Biochemist: Our target is a sporulation protein from Bacillaceae, or possibly one domain of it: MMLKDYLTKMKIGLPKTMVHLDRDVYVAGSVINGTIEIKGGLIKNKIKRYDIDLISTDTHDSIEETLNSHSVFCSLECCPNQTGKISFLLNVPDDIQHISNDFFNYSLSINIDFGNANNITQNVPILIDRH

The starting design is an 84-residue minibinder: MKIVFEYGDLLIKANVPDNSNIKPGEIFAHVFIYRDGKRIKKLVMYKDEDGDTVVDLTGQKVDVDVKDDDTIKEIIKKVVKELQ

A model of the two together, with the target as the first chain:
Amino acid sequence: MMLKDYLTKMKIGLPKTMVHLDRDVYVAGSVINGTIEIKGGLIKNKIKRYDIDLISTDTHDSIEETLNSHSVFCSLECCPNQTGKISFLLNVPDDIQHISNDFFNYSLSINIDFGNANNITQNVPILIDRH
Amino acid sequence: MKIVFEYGDLLIKANVPDNSNIKPGEIFAHVFIYRDGKRIKKLVMYKDEDGDTVVDLTGQKVDVDVKDDDTIKEIIKKVVKELQ
């Protein structure tokens, strides 16, 4: 069992997030087209920054590598009982080929920062096929 | 441009665009800090209106002369020096 609360490690009343991806499987050089739905918490919050990072993890030694990163400063409000939406694009590098994909797991690490040390982090596993 | 160095038991990797066309307020660098192969921290860097480099750590703004963590301060200084 991973950490129980990717979305709820947060302080009281933070929004909940759902991540939707356009594909289940990607290839090197392709573009990940995704949407973050943000359902309001108990109180109004303002999103100050969000990050979408592509992470590889070597299954043998658990070594992580950040393959690409997209960060945006913003001022988006999350109101109670409202659903917000952030669309993003992230390139899968075309040089991530390895001899065997059996040795790597890939994921998106999504961070939404509300300021004052309040943030939500969500890890979304993805598949990247070899070409 | 990629910057890679070690600091004690930490591995630091920074990604910086080769383009010098950086506007104030725009993120121009991502810095990743690893311990034992795990990413433990991410920083973003941008230029303020005066042209000074500002570091943002998980939504908190950090001056390059940070008092709270001497290790982070020294890492930031080395990344900034490599960018000049």
């Amino acid at each position: 069992m991973m950490l129980k609360d990717y979305l709820t490690k947060m302080k009281i009343g933070l929004p909940k997030t759902m991540v939707h991806l356009d594909r289940d499987v990607y290839v090197a050089g392709s573009v990940i087209n995704g949407t973050i739905e943000i359902k309001g918490g108990l109180i109004k919050n303002k999103i100050k920054r969000y990050d979408i990072d592509l992470i590889s993890t070597d299954t043998h030694d658990s070594i992580e590598e950040t393959l690409n990163s997209h960060s945006v400063f913003c001022s988006l409000e999350c109101c109670p009982n409202q659903t917000g939406k952030i669309s993003f694009l992230l390139n899968v590098p075309d040089d991530i080929q390895h001899i065997s994909n059996d040795f790597f797991n890939y994921s998106l690490s999504i961070n939404i920062d509300f300021g004052n040390a309040n943030n939500i982090t969500q890890n979304v596993p993805i598949l990247i096929d070899r070409h | 441009m990629k910057i890679v160095f070690e600091y004690g038991d930490l591995l630091i990797k920074a990604n910086v665009p080769d383009n010098s066309n950086i506007k104030p307020g725009e993120i121009f660098a991502h810095v990743f800090i690893y311990r034992d192969g795990k990413r433990i921290k991410k920083l973003v860097m941008y230029k303020d209106e005066d042209g000074d480099t500002v570091v943002d750590l998980t939504g908190q703004k950090v001056d390059v002369d940070v008092k709270d963590d001497d290790t982070i301060k020294e890492i930031i200084k080395k990344v900034v020096k490599e960018l000049q």

Where does it sit?

Structural biologist: Mainly on the target's strands, where acidic D51, D53, E64 and E65 accompany polar T66, S69 and S71, basic R49 and aromatic F73. All structures and binding effects here are computed, not measured. Each variant is compared with the reference, the best design so far.

Biochemist: Does V44->E leave the binder's affinity intact?

Structural biologist: No, predicted affinity drops sharply. V44, on binder strand 4, rests against the target's R49 and F73, while the variant cannot be placed reliably. Glutamate might seem a good partner for arginine, but burying its charge beside an aromatic ring probably costs too much.

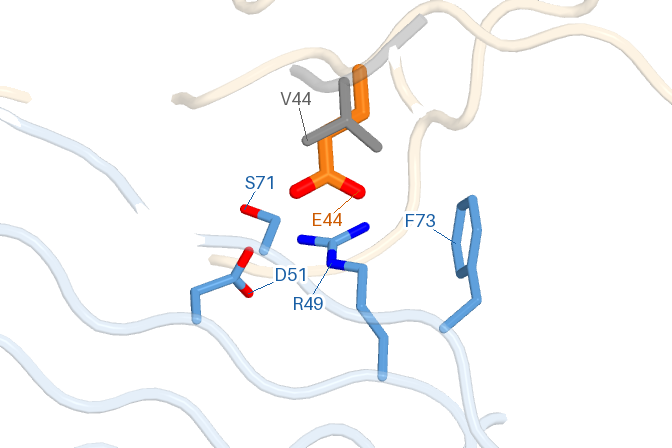
V44->E is overlaid on the reference pose, with the old side chain gray, the new one orange, and target R49, D51, S71 and F73 blue. Dashes in these pictures mark polar contacts in a single prediction; the text counts only contacts that most of the models share.

Biochemist: If we make G59->K, do we lose affinity?

Structural biologist: Yes, modelled affinity falls. This loop glycine only grazes the target's D113. Lysine forms a salt bridge with target D51 but also approaches target R49, and that repulsion may outweigh the new attraction.

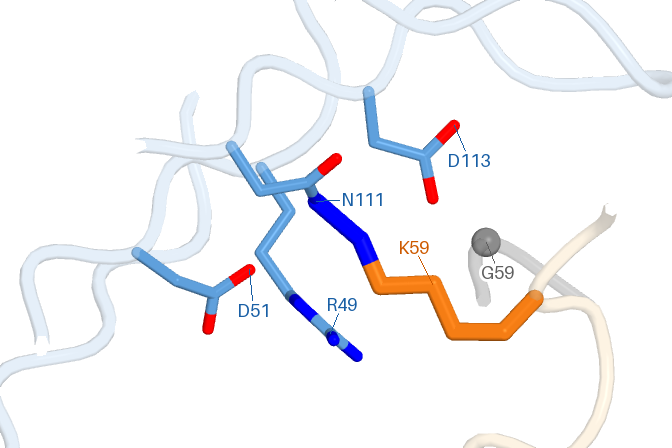
G59->K is shown near target R49, D51, N111 and D113, with the old binder overlaid on the new pose.

Biochemist: Does K38->H hurt or help binding?

Structural biologist: Neither, by prediction. On strand 4, lysine lies against the target's E64, whereas histidine leans on target S62. Trading one contact for the other seems to cost little, and we keep lysine.

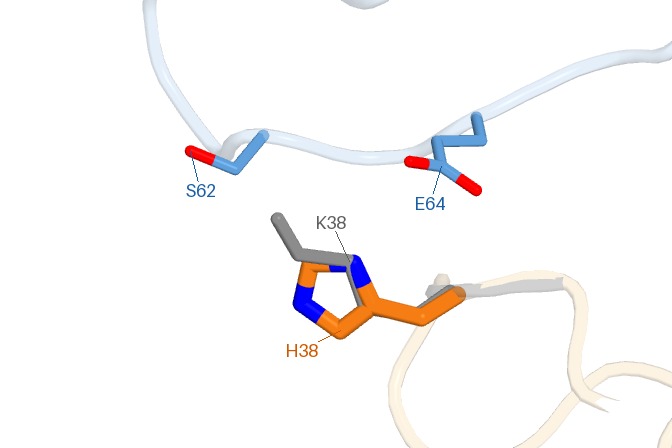
K38->H is shown with target S62 and E64.

Biochemist: Would the K42->Y variant bind more weakly than the reference, or more strongly?

Structural biologist: Far more weakly, the prediction says. From strand 4, K42 makes salt bridges with the target's D51 and D53 and hydrogen bonds with its S69 and S71. With tyrosine, no dependable arrangement emerges. A bulky neutral ring presumably cannot replace a flexible, positively charged side chain among those oxygens.

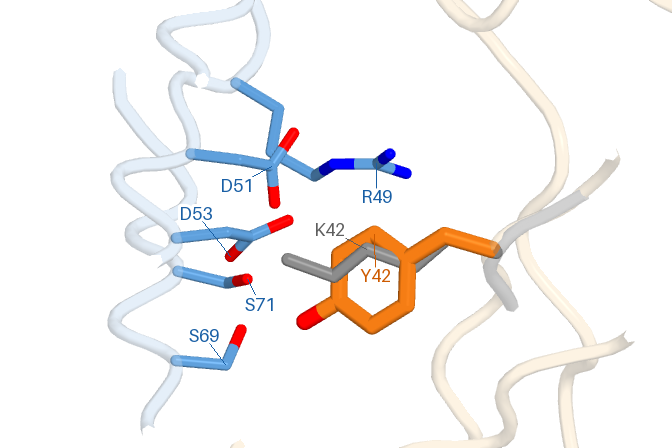
K42->Y is overlaid on the reference pose beside target R49, D51, D53, S69 and S71.

Biochemist: Does K13->R hurt binding?

Structural biologist: Yes, it hurts predicted binding. K13, on strand 2, lies against the target's E65 and forms a salt bridge with it. Arginine keeps the charge but makes no lasting target contact, suggesting that charge alone does not secure this pairing.

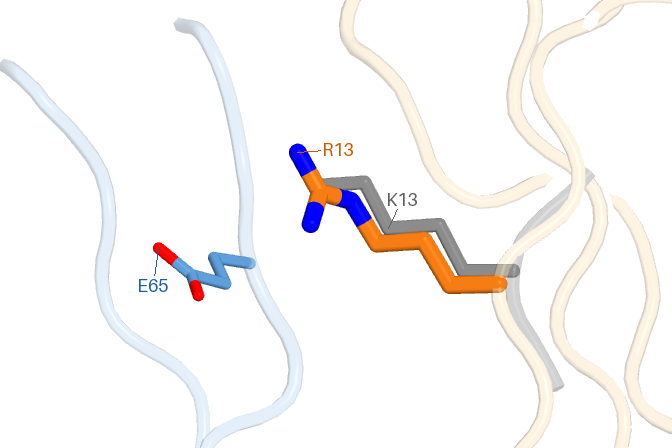
K13->R is shown with target E65.

Biochemist: Does Y34->F leave binding intact?

Structural biologist: No, it severely impairs modelled binding. Y34, on strand 3, hydrogen bonds to the backbone and side chain of target T66. Phenylalanine lacks only the hydroxyl, yet the binder's placement becomes uncertain, which points to those bonds as an anchor.

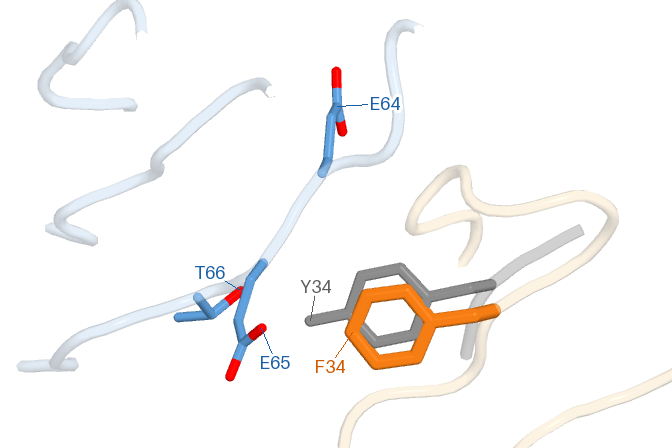
Y34->F is shown with target E64, E65 and T66.

Biochemist: Is affinity preserved with G37->W?

Structural biologist: No, computed affinity drops steeply. The backbone of this loop glycine hydrogen bonds to the backbone of target E64. Tryptophan yields no convincing complex, perhaps because the loop needs glycine's small size or conformational freedom to come so close.

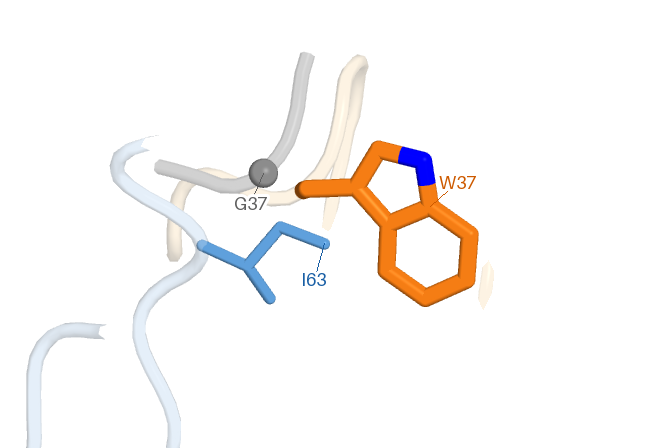
G37->W is shown with target I63.

Biochemist: If we make Y34->R, do we lose affinity?

Structural biologist: Yes, a large loss is predicted, with no reliable docking. Arginine can donate hydrogen bonds, but apparently cannot reproduce tyrosine's bonds to target T66. Taken with the phenylalanine variant, this suggests that the position needs a hydroxyl held in place by a rigid ring.

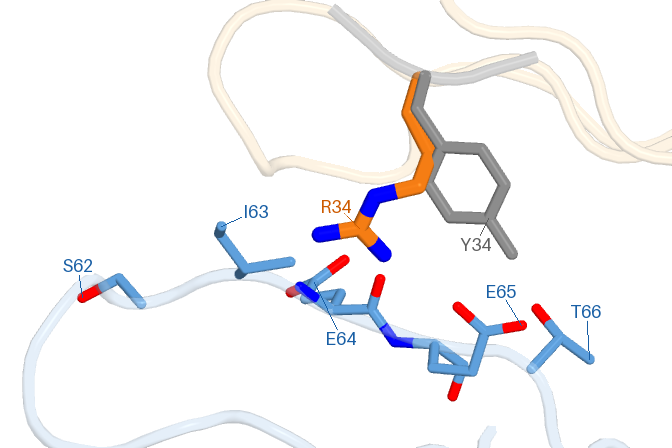
Y34->R is overlaid on the reference pose beside target S62 through T66.

Biochemist: Tell me whether G37->P hurts or helps.

Structural biologist: It hurts predicted binding greatly, leaving the binder without a well-defined position. Proline restricts the backbone and has no amide hydrogen, so it probably disrupts the pairing with target E64. Like tryptophan, it may be unable to adopt the shape that glycine allows.

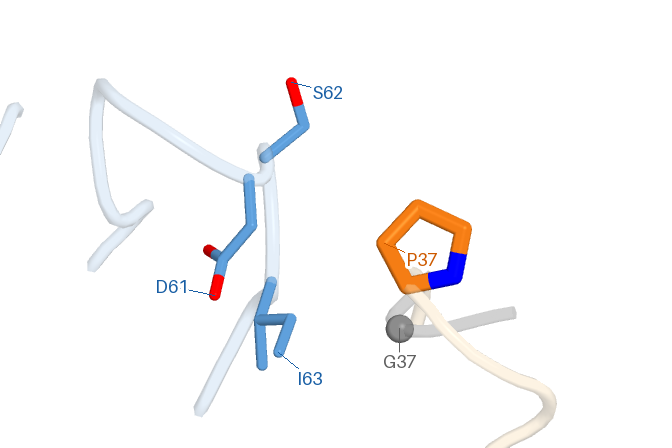
G37->P is shown with target D61, S62 and I63.

Biochemist: Would K13->H bind more weakly than the reference, or more strongly?

Structural biologist: Probably neither; the predictions are roughly equal. Histidine gives up the contact with target E65, but the binder's K2 now forms a salt bridge to that glutamate, and binder Y34 settles against it. This compensation, not seen with arginine, may explain the different outcomes. K13 stays.

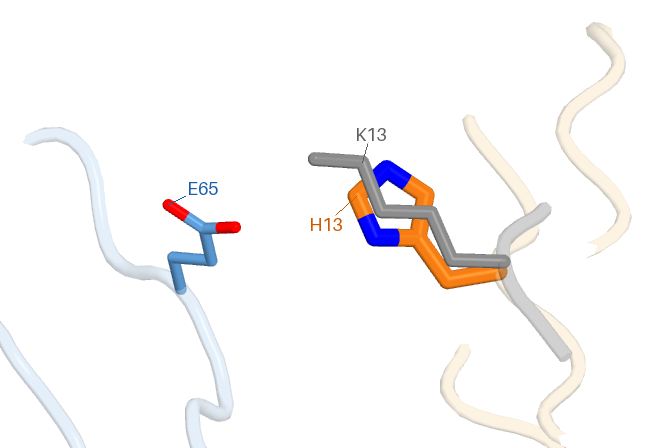
K13->H is shown with target E65.

Biochemist: Does I27->Y hurt binding?

Structural biologist: Yes, binding is expected to weaken. From a binder loop, I27 nestles against the target's S71 and F73. Tyrosine retains only the serine contact, so its larger, flat side chain seems to fit poorly beside the phenylalanine.

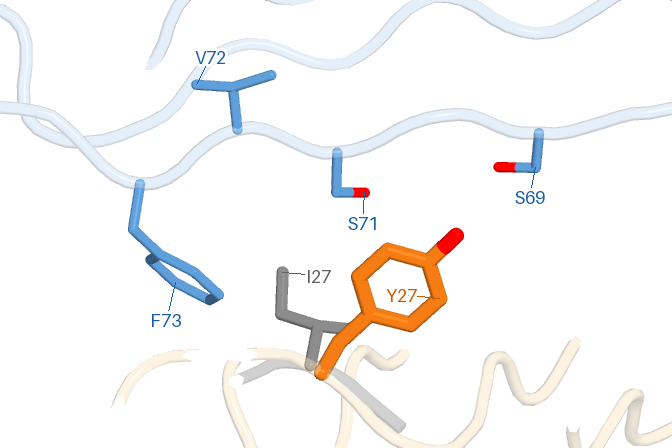
I27->Y is shown with target S69, S71, V72 and F73.

Biochemist: Does R39->V leave binding intact?

Structural biologist: No, computed binding is badly impaired. R39, on strand 4, lies against target D53 and forms a salt bridge with it, hydrogen bonds to target T66, and uses its own backbone to bond to target E64. The valine variant has no trustworthy placement, plausibly because it lacks both reach and charge.

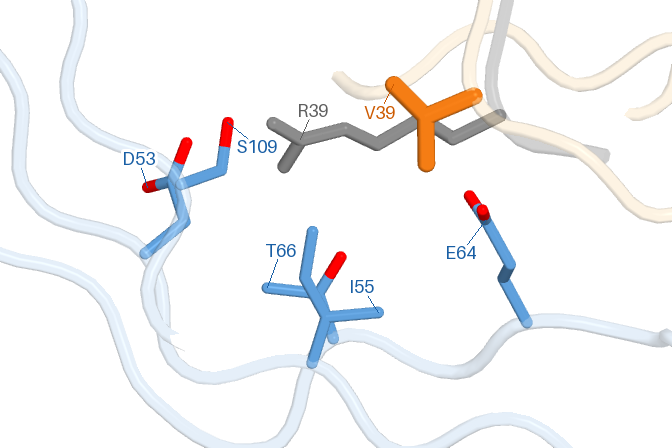
R39->V is shown with target D53, I55, E64, T66 and S109.

Biochemist: Does I27->M preserve affinity?

Structural biologist: No, predicted affinity drops. Methionine still touches target S71 and F73, and binder D56 even loses an unfavorable approach to target D113, so the contacts don't explain it. Isoleucine's compact, branched shape may suit this spot better than either replacement.

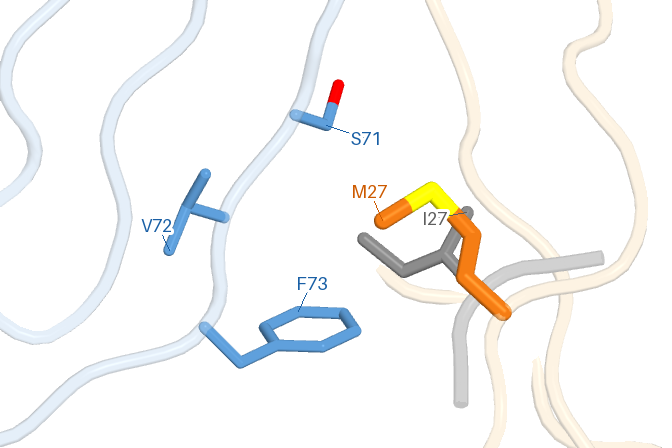
I27->M is shown with target S71, V72 and F73.

Biochemist: If we make R39->P, do we lose affinity?

Structural biologist: Yes, modelled affinity falls a long way, and the complex becomes uncertain. Like valine, proline cannot supply arginine's salt bridge to target D53 or its side-chain bond to target T66. That is the likely shared problem, though proline may also distort the strand.

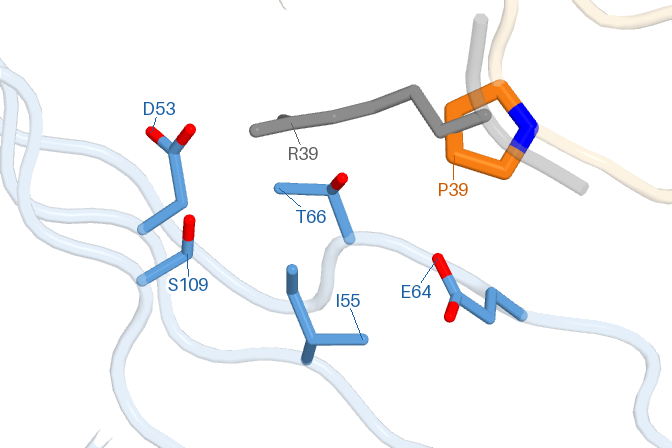
R39->P is shown with target D53, I55, E64, T66 and S109.

Biochemist: Does D56->N hurt or help?

Structural biologist: Neither, as computed. D56, on strand 5, forms a salt bridge with target R49 and touches target F73, but sits near the target's like-charged D113. Asparagine keeps the ring contact and hydrogen bonds to that arginine through backbone and side chain, while binder H30 loses its bond to target S71. Relief from repulsion may balance the losses. We keep aspartate.

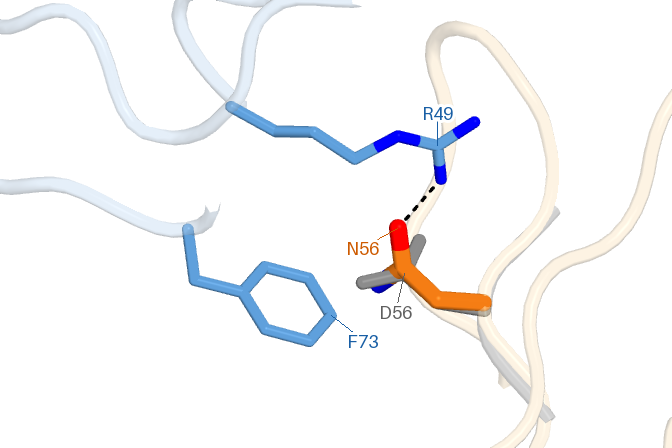
D56->N is shown with target R49 and F73.

Biochemist: Would the V54->K variant bind more weakly than the reference, or more strongly?

Structural biologist: More strongly, by prediction, so it becomes the reference. Neither residue at this strand 5 position holds a contact with the target. Elsewhere, binder H30 now rests against target S71, and binder Y34 against target E64. The benefit looks indirect, perhaps a small change in seating or extra positive charge near an acidic surface.

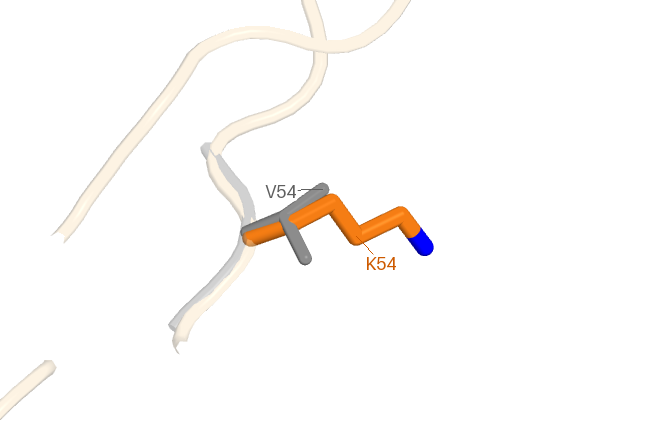
V54->K is shown with no target residue close enough to draw.

Biochemist: Does K73->E hurt binding?

Structural biologist: No, it helps predicted binding, and joins V54->K in the new reference. Binder position 73 is on helix 1, where neither lysine nor glutamate makes a lasting target contact. The only contact change is that binder V44 no longer leans on target F73, which doesn't explain the gain.

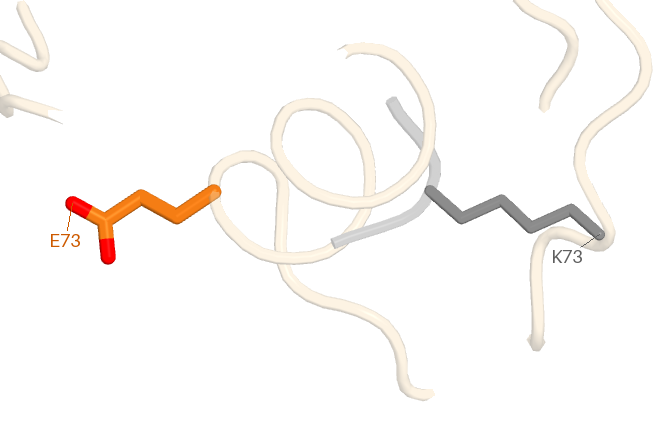
K73->E is shown with the old binder overlaid on the new pose and no target residue close enough to draw.

Biochemist: Does D56->S leave binding intact?

Structural biologist: No, it impairs modelled binding. Serine keeps the backbone bond to target R49 and the contact with target F73, but the salt bridge becomes a hydrogen bond. Asparagine lost the charge without penalty, so serine's shorter reach may matter, although the two were compared with different references.

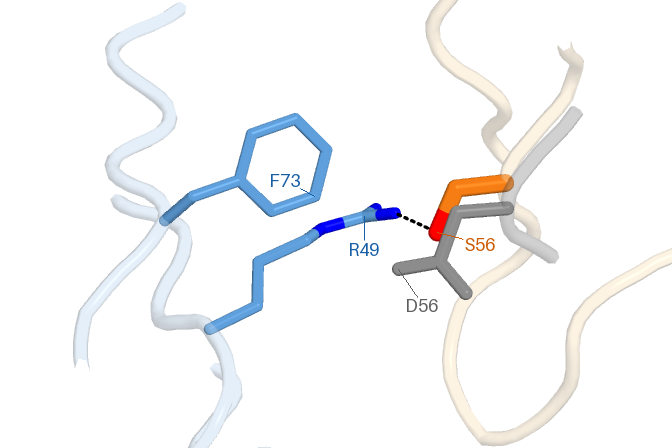
D56->S is shown with target R49 and F73.

Biochemist: Does E82->A leave affinity intact?

Structural biologist: Yes, predicted affinity is about the same. This helix 1 position has no persistent target contact before or after, which probably explains its tolerance. The substitution isn't carried forward.

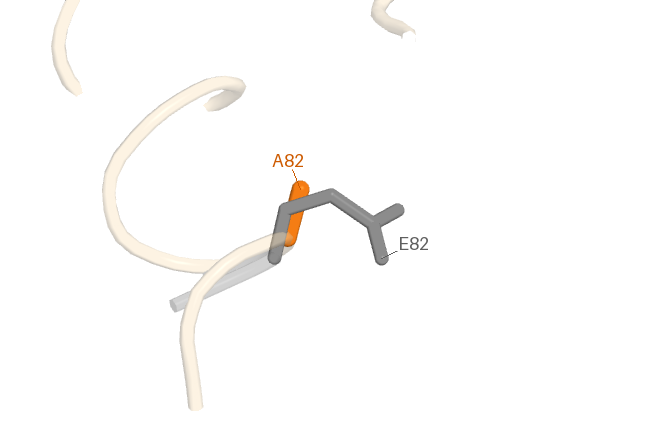
E82->A is shown with no target residue close enough to draw.

Biochemist: Which design comes out best overall?

Structural biologist: The one with V54->K + K73->E. It is predicted to bind far better than the starting design, with a confidently modelled interface. Its sequence is: MKIVFEYGDLLIKANVPDNSNIKPGEIFAHVFIYRDGKRIKKLVMYKDEDGDTKVDLTGQKVDVDVKDDDTIEEIIKKVVKELQ

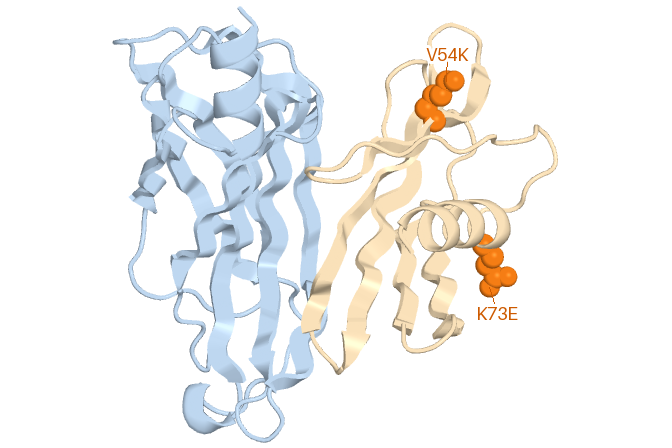
The whole final complex shows the target in pale blue, the binder in pale orange, and the side chains from V54->K + K73->E as orange spheres.

Biochemist: So what does this target want from a binder?

Structural biologist: The predictions favor a precise polar center. Long, positive side chains at binder R39 and K42 meet the target's acidic D51 and D53 patch and nearby hydroxyls. Binder Y34 offers its hydroxyl to target T66, and binder G37 pairs backbone to backbone with target E64. Every replacement tried at these positions brings a large predicted loss.

Around that center, they favor branched hydrophobic residues, with binder I27 against target F73 and binder V44 against target R49. Aspartate or asparagine suits binder position 56, also beside that arginine, and target E65 appears to want a lysine partner. Away from direct contact, they favor binder K54 and E73, for uncertain reasons.

They argue against glutamate at binder position 44, lysine at 59, serine at 56, and bulk or proline at 37. They also caution against assuming that similar residues are interchangeable, since Y34->F, K13->R and I27->M all weaken predicted binding.